Side-chain swaps in a minibinder for a BrnT family toxin

The target is a bacterial BrnT family toxin, with the sequence: MIDLHRVEGFEWDPGNARKNEKHGVTQAEAEQIFVNEPLLLLADDKHSHREARFYALGKTNEERLLHISFTFRGNGTRIRIISARPMHRKERSIYEQKTP

The starting design is an 80-residue minibinder: DKEKERKALVRGNLIVKYLEIPFSKQGKFSKEEKKVIKKNIDLALKIGQKYKKLGNPKYPPATDSIIKIAKSLQKKLRAN

The two are predicted to dock like this:
Amino acid sequence: MIDLHRVEGFEWDPGNARKNEKHGVTQAEAEQIFVNEPLLLLADDKHSHREARFYALGKTNEERLLHISFTFRGNGTRIRIISARPMHRKERSIYEQKTP
Amino acid sequence: DKEKERKALVRGNLIVKYLEIPFSKQGKFSKEEKKVIKKNIDLALKIGQKYKKLGNPKYPPATDSIIKIAKSLQKKLRAN
């Protein structure tokens, strides 16, 4: 059980910023999906060995549909975005079905 | 102040969306887990109600979603 009552913001460094640049997604766009609706969070059990991983399906202020892989750092104080990219067609279908 | 609101709403939204995951697995929570869950649900509800009351139109769908889900989770926790 992750305690999120002290989440303060996002963790960015050159490593994850550079990775998101290759997908054409800005840091601002990646952060936007966490305050826009609809937002779907799913556990990523395949990658949750040393730390719990999740992915999010959401949209930017400009209606870009993003798939974001992320984890929590600092004992739940920071959100680290691992990868942010546009949704694939299958992910868009899931998102639109669950978010009428 | 708008940055403070955004950070709070990110926190509230993550709390309720994250907590839906363990609740969907329908397991019993330990006493310690229930304490953490209740603390997080209560905070998320306070965040959503605060910013809905302030009437800031920038994030109204998020505040409504946070409040709705937080209240649903409170009910599920009491039944757990």

All structures and binding effects are computed rather than measured, and may be mistaken.

Step 1 applies I15V/Y18R/P61H to the starting design. Binder I15 rests on target L4, and P61 on target E37. Binder Y18 lies against target M1, I2, L4 and F54 and hydrogen-bonds to the I2 backbone. Predicted binding is greatly reduced, and the start remains the running best. No reliable complex emerges. A charged arginine probably suits the hydrophobic surroundings of Y18 poorly, although the swaps cannot be separated.

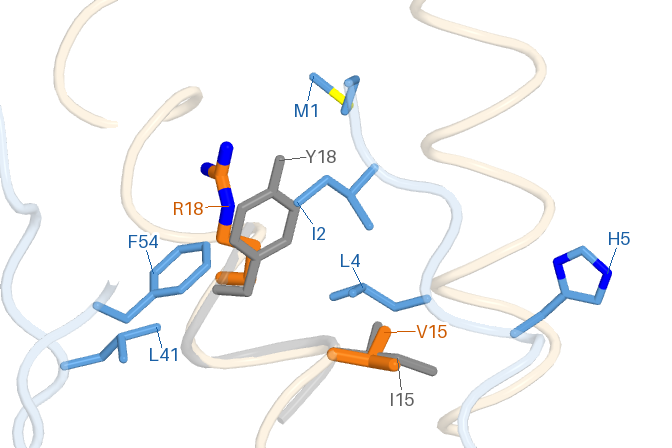
Y18R and I15V near target M1, I2, L4 and F54, with old side chains gray, new ones orange and target residues blue. Here and below, any dashes link polar atoms that lie close in one sampled model; the text counts only contacts that most of the models share.

Step 2 makes R11Q/L14F/I21Y/F29I. On the binder's first helix, R11 hydrogen-bonds to the backbone of target V7, L14 sits among target F34, F70, F72 and I79, and I21 covers target L41, L42, A43 and F54. The binder loop residue F29 touches target M1. The combination is predicted to weaken binding severely and is dropped. Its placement on the target is uncertain; two aromatic rings may be too bulky where aliphatic side chains fitted.

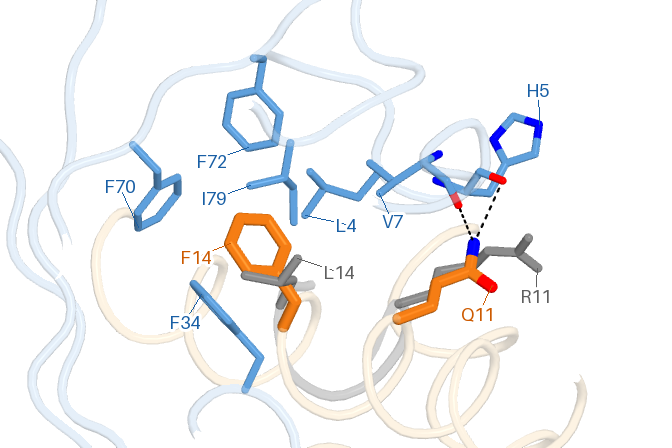
L14F and R11Q with target V7, F34, F70, F72 and I79.

Step 3 is K17R/I21V/L43M/P61A. Binder K17 forms a salt bridge with target E37, hydrogen-bonds to the target L39 backbone and touches target L41. Binder I21 covers the strand residues just described, L43 meets target H5, and P61 meets target E37. The modelled interface deteriorates sharply, so the start is retained. R17, M43 and A61 preserve their predecessors' contacts, but V21 only grazes target L41, and binder Y18 loses target M1. Thinner hydrophobic coverage may contribute.

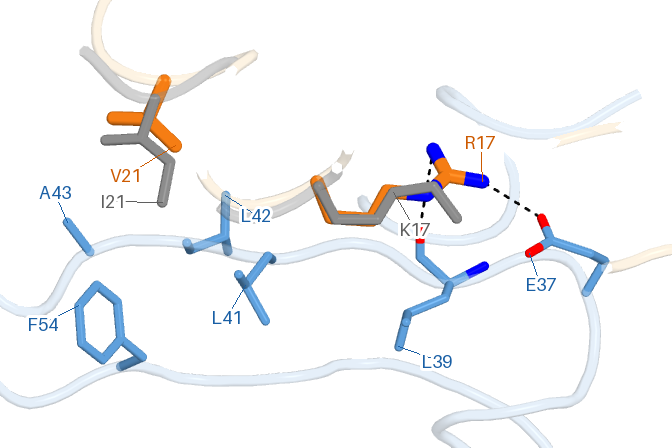
K17R and I21V beside target E37, L39, L41, A43 and F54.

Step 4 introduces K7M/R11K/L19F, all in the first helix. Binder K7 and L19 make only marginal contact with target E8 and M1, respectively, while R11 binds at target V7. Predicted binding is improved, and this design becomes the running best. Binder M7 lies on target G9 and F10, F19 settles against target M1, and K11 hydrogen-bonds to the backbones of both target H5 and V7. Binder L14, E33 and A62 also gain contacts, while Y18 and I21 lose some. Extending nonpolar contact at two underused positions plausibly helps, but no single swap can be credited.

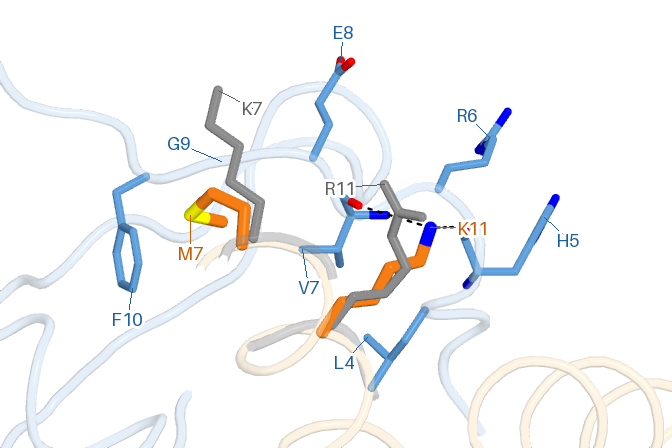
R11K and K7M along target H5, V7, E8, G9 and F10.

Step 5 tests N13E/A62S/S65E on this new background. Binder N13 hydrogen-bonds to target E37 and the target F34 backbone; in the third helix, A62 touches target V35 and S65 touches target E37. The variant is expected to be a far weaker binder and is set aside. It has no dependable binding mode. Two added carboxylates near target E37 would be expected to repel it, and glutamate cannot donate hydrogen bonds as asparagine does.

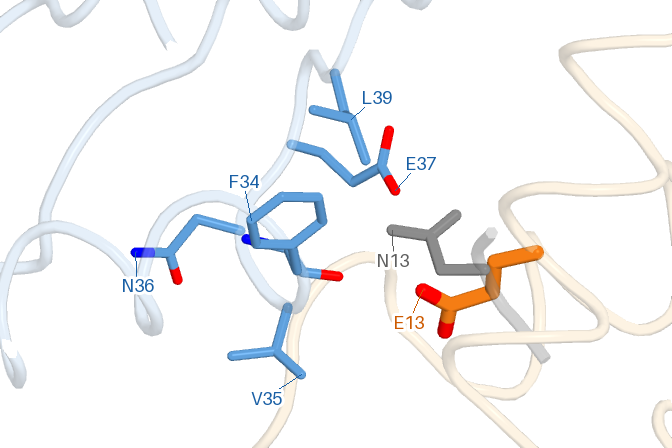
N13E, overlaid on the earlier design's pose, near target F34, V35 and E37.

Step 6 makes G27D/K31E/K68A, in a loop and the second and third helices. None of these binder residues touches the target consistently. Predicted binding is essentially unchanged, and the running best stands. The replacements also stay clear of the target, which probably explains why a sizeable shift in charge is tolerated.

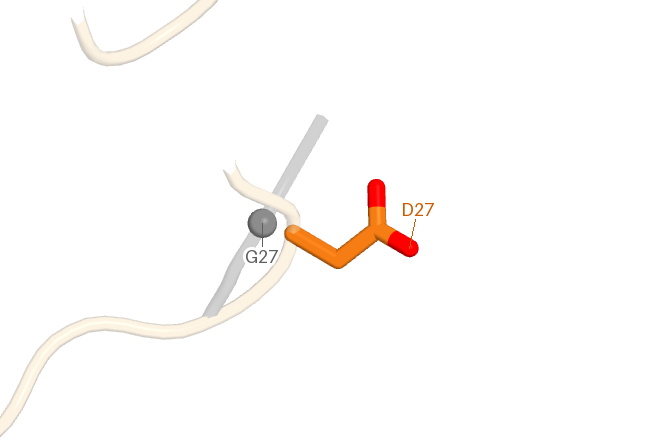
G27D, with no target residue close enough to be drawn.

Step 7 combines V10E/L14A/I15M. Binder V10 nestles against target F10, F34 and V35, L14 against target F34, L41, F70 and I79, and I15 against target L4. The set is predicted to be very harmful and is not kept. With no trustworthy pose, the cause can only be inferred: glutamate brings charge into a nonpolar patch, and alanine would leave much of the leucine's space empty.

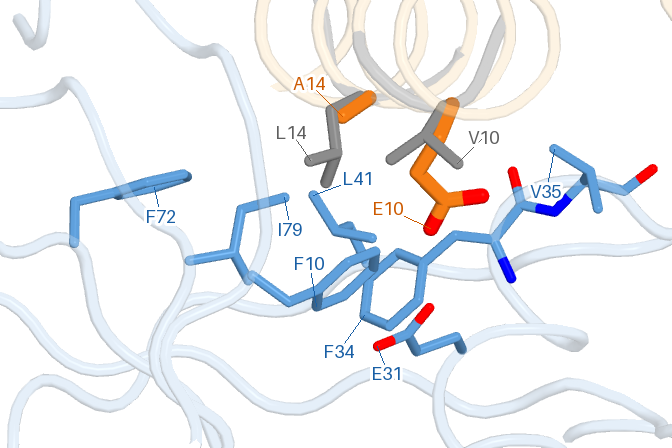
L14A and V10E, overlaid on the earlier design's pose, among target F10, F34, V35, L41 and I79.

Step 8 is L14Y/I15Q/K17N/F19L. Binder L14 occupies its hydrophobic pocket, I15 and F19 touch target L4 and M1, and K17 pairs with target E37. Predicted binding falls steeply, and the swaps are discarded. The complex cannot be modelled with confidence. Tyrosine and glutamine would put polar groups on hydrophobic surface, while asparagine cannot supply the salt bridge.

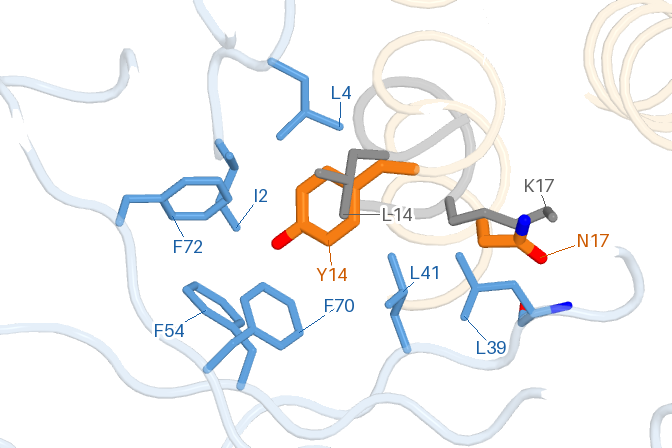
L14Y and K17N near target L39, L41, F54, F70 and F72.

Step 9 applies N13Y/Y18F/V36I/N40Y. Binder N13 hydrogen-bonds to target F34 and E37, and Y18 to the target I2 backbone. In the second helix, V36 touches target M1 and D3, and N40 hydrogen-bonds to target D3 and the backbones of L4 and H5. The modelled interface deteriorates badly, leaving the running best in place. All of those backbone hydrogen bonds disappear, as does the bond from position 13 to target E37, and I36 hardly reaches the target. Binder Y13 and Y40 find other hydrogen bonds, and F18 spreads onto target L41, F70 and F72, but L14 loses L41 and F70. The added aromatic contact apparently fails to replace the original polar network.

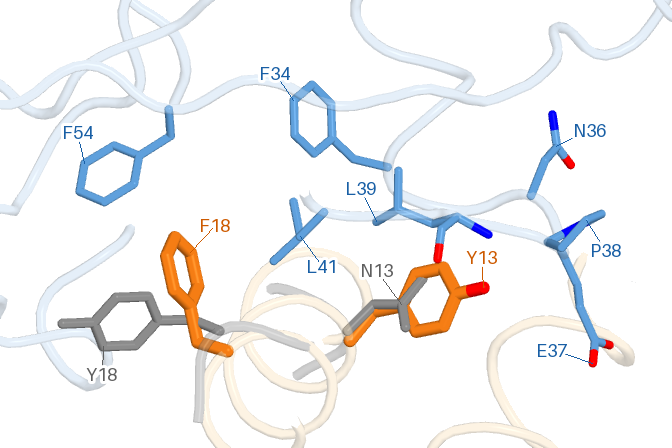
N13Y and Y18F with target F34, E37, L39, L41 and F54.

Step 10 makes I15V/F29I/L43V, where the binder residues touch target L4, M1 and H5, respectively. These smaller side chains are predicted to weaken binding and are not adopted. V15 and V43 keep their partners, but I29 no longer holds target M1, and binder K11 loses its hydrogen bond to target V7. A looser grip on the target's N-terminal segment is a likely reason.

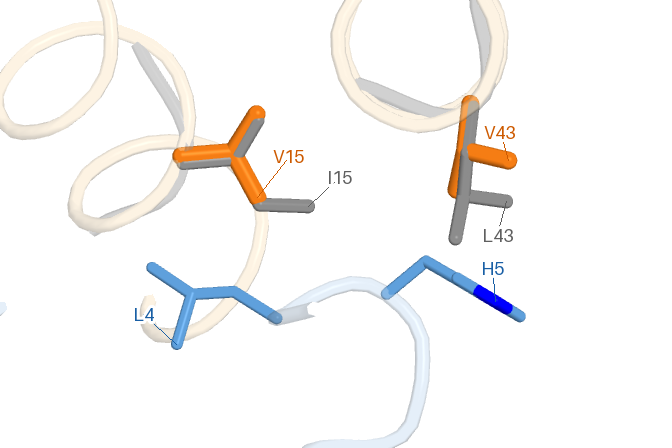
I15V and L43V beside target L4 and H5.

Step 11 introduces L9I/K11Y/Y18V/E33I. Binder L9 brushes target F34 and V35, K11 and Y18 hydrogen-bond to the target's N-terminal backbone, and E33 touches target M1. A much weaker binder is expected, and the running best is retained. No convincing pose is obtained. Losing the lysine's amine and the tyrosine's ring and hydroxyl could release that segment at two points.

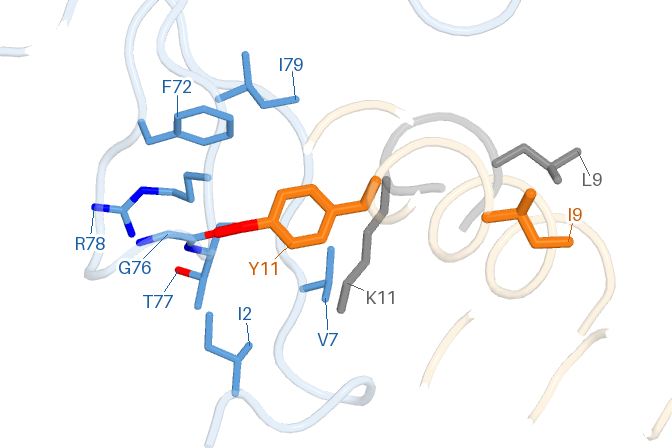
K11Y and L9I near target I2, V7, F72 and I79.

Step 12 tests K17V/F19W/V36M. Binder K17 pairs with target E37 and touches L41, F19 rests on target M1, and V36 on target M1 and D3. Predicted binding is strongly reduced, so none is carried forward. W19 and M36 keep the same partners, and V17 lies on target L39 and L41. The salt bridge is gone, however, along with binder N13's hydrogen bond to target E37. Binder S65 gains a bond to that glutamate, but this seems not to compensate.

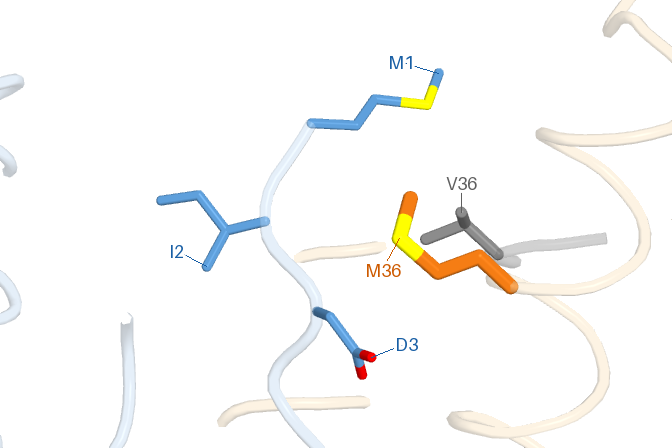
V36M next to target M1, I2 and D3.

Step 13 is N13E/K17S/A62L. Binder N13 and K17 are the polar partners of target E37, and A62 touches target V35. The modelled interface deteriorates, and the variant is dropped. E13 places a negative charge close to target E37, S17 retains only target L41, and L62 reaches target V35 and E37. Exchanging attraction for repulsion probably outweighs the leucine's extra contact.

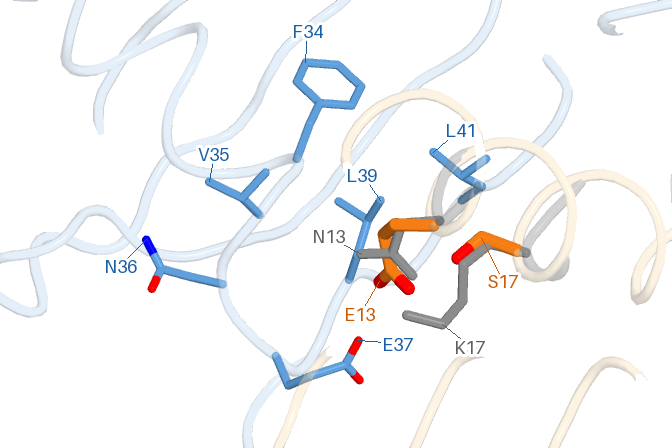
N13E and K17S around target F34, E37, L39 and L41.

Step 14 combines M7I/L14F/Y18S/I37M. Binder M7 lies on target G9 and F10, L14 fills its pocket, Y18 covers target I2, L4 and F54, and I37 touches target M1. The swaps are predicted to be highly harmful and are rejected. The binder has no well-defined placement. Serine would strip away a broad aromatic contact, and phenylalanine may crowd position 14, as suspected in step 2.

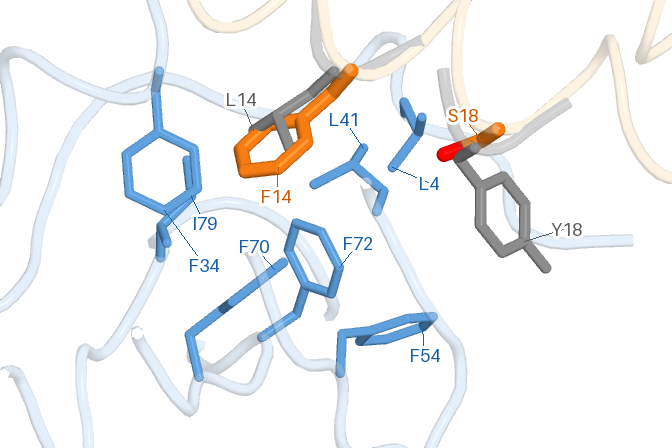
L14F and Y18S among target L4, F34, L41, F54 and F70.

Step 15 makes P22V/V36L/A62V/K68A. Binder P22 touches target M1, V36 touches target M1 and D3, A62 touches target V35, and K68 has no lasting contact. Together they are predicted to strengthen binding, giving a new running best. L36 and V62 keep the same partners, V22 only skims target M1, A68 stays out of contact, and binder I21 gains target L41. These contacts explain little of the gain. Slightly larger side chains may fit more snugly, or removing proline may steady the first helix. K68A, also present in the neutral step 6, is an unlikely cause.

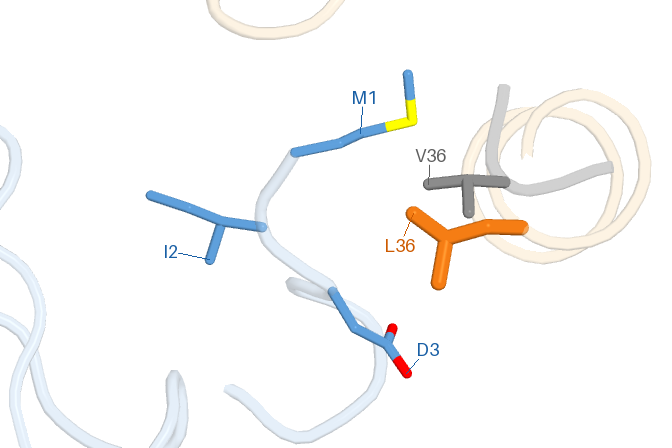
V36L against target M1, I2 and D3.

Step 16 applies V10M/I15V/N40A to that design. Binder V10 sits on target F10, F34 and V35, I15 on target L4, and N40 hydrogen-bonds to target D3, L4 and H5. Predicted binding is reduced, and the running best holds. M10 reaches target V7 and I79 but leaves V35, while V15 still touches target L4. A40 forms none of the asparagine's hydrogen bonds, and binder K39 loses its salt bridge to target D3. These polar losses are the likeliest explanation.

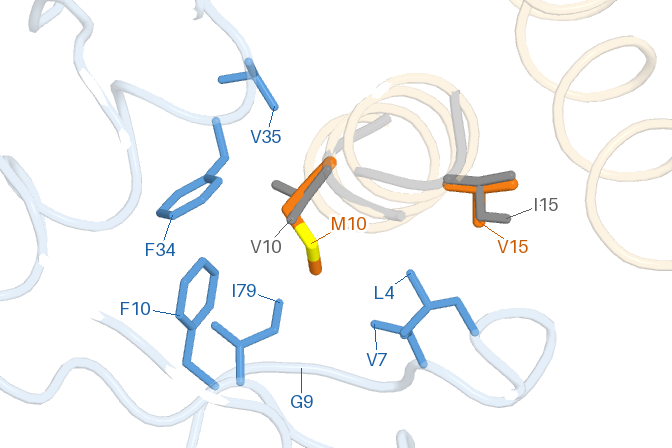
V10M and I15V near target L4, V7, F10, F34 and I79.

Step 17 is K17E/I21V/L36M/K58T. Binder K17 pairs with target E37, I21 lies on target L41 and L42, L36 touches target M1 and D3, and the loop residue K58 grazes target N61. The variant is expected to be a weaker binder and is not kept. E17 faces the like-charged target E37, which also loses its contacts with binder N13 and P61. V21 retains only target L41, M36 adds target I2, and T58 leaves the interface. Charge repulsion probably contributes, alongside reduced strand coverage.

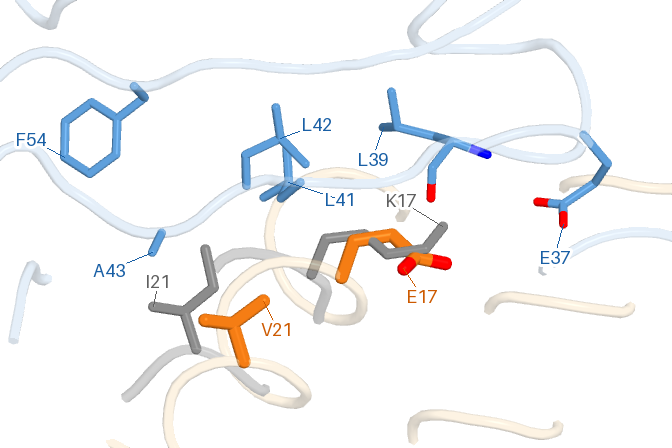
K17E and I21V beside target E37, L39, L41 and L42.

The best design overall is that of step 15, carrying K7M/R11K/L19F/P22V/V36L/A62V/K68A. Its interface is modelled with confidence, and its predicted binding is far better than that of the start. Its sequence is: DKEKERMALVKGNLIVKYFEIVFSKQGKFSKEEKKLIKKNIDLALKIGQKYKKLGNPKYPPVTDSIIAIAKSLQKKLRAN

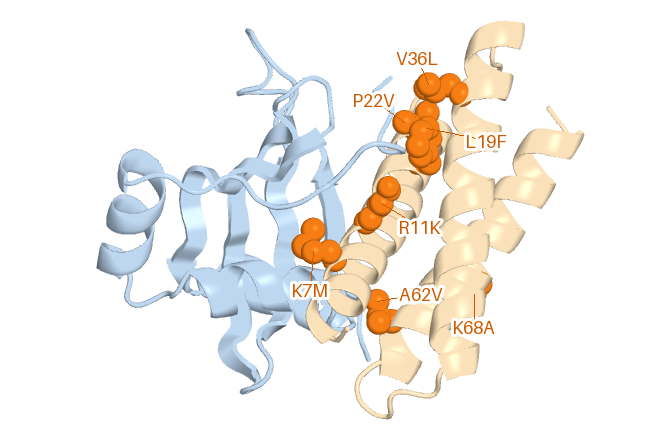
The final complex, with the target pale blue, the binder pale orange and side chains that differ from the start as orange spheres.

The predictions favor a binder whose first helix lays hydrophobic side chains across this target: M7 and V10 at target F10, L14 among target F34, L41, F70, F72 and I79, I15 and Y18 at target L4, and I21 on target L41 and L42. Binder F19, F29, L36 and I37 surround target M1, and V62 covers target V35. Around these, the models favor hydrogen bonds from binder K11, Y18 and N40 to the target's N-terminal backbone, an amide at 13 and lysine at 17 for target E37, and basic residues at 6, 25 and 39 opposite target E31, D45 and D3.

Because swaps were always made in groups, individual preferences remain inferences. The predictions argue against acidic residues near target E37, charge in the hydrophobic patch, aromatic or very small residues at binder position 14, shortening I15 or I21, and giving up the hydrogen bonds of Y18 or N40. They favor keeping that core intact while adding modest nonpolar bulk at its edges.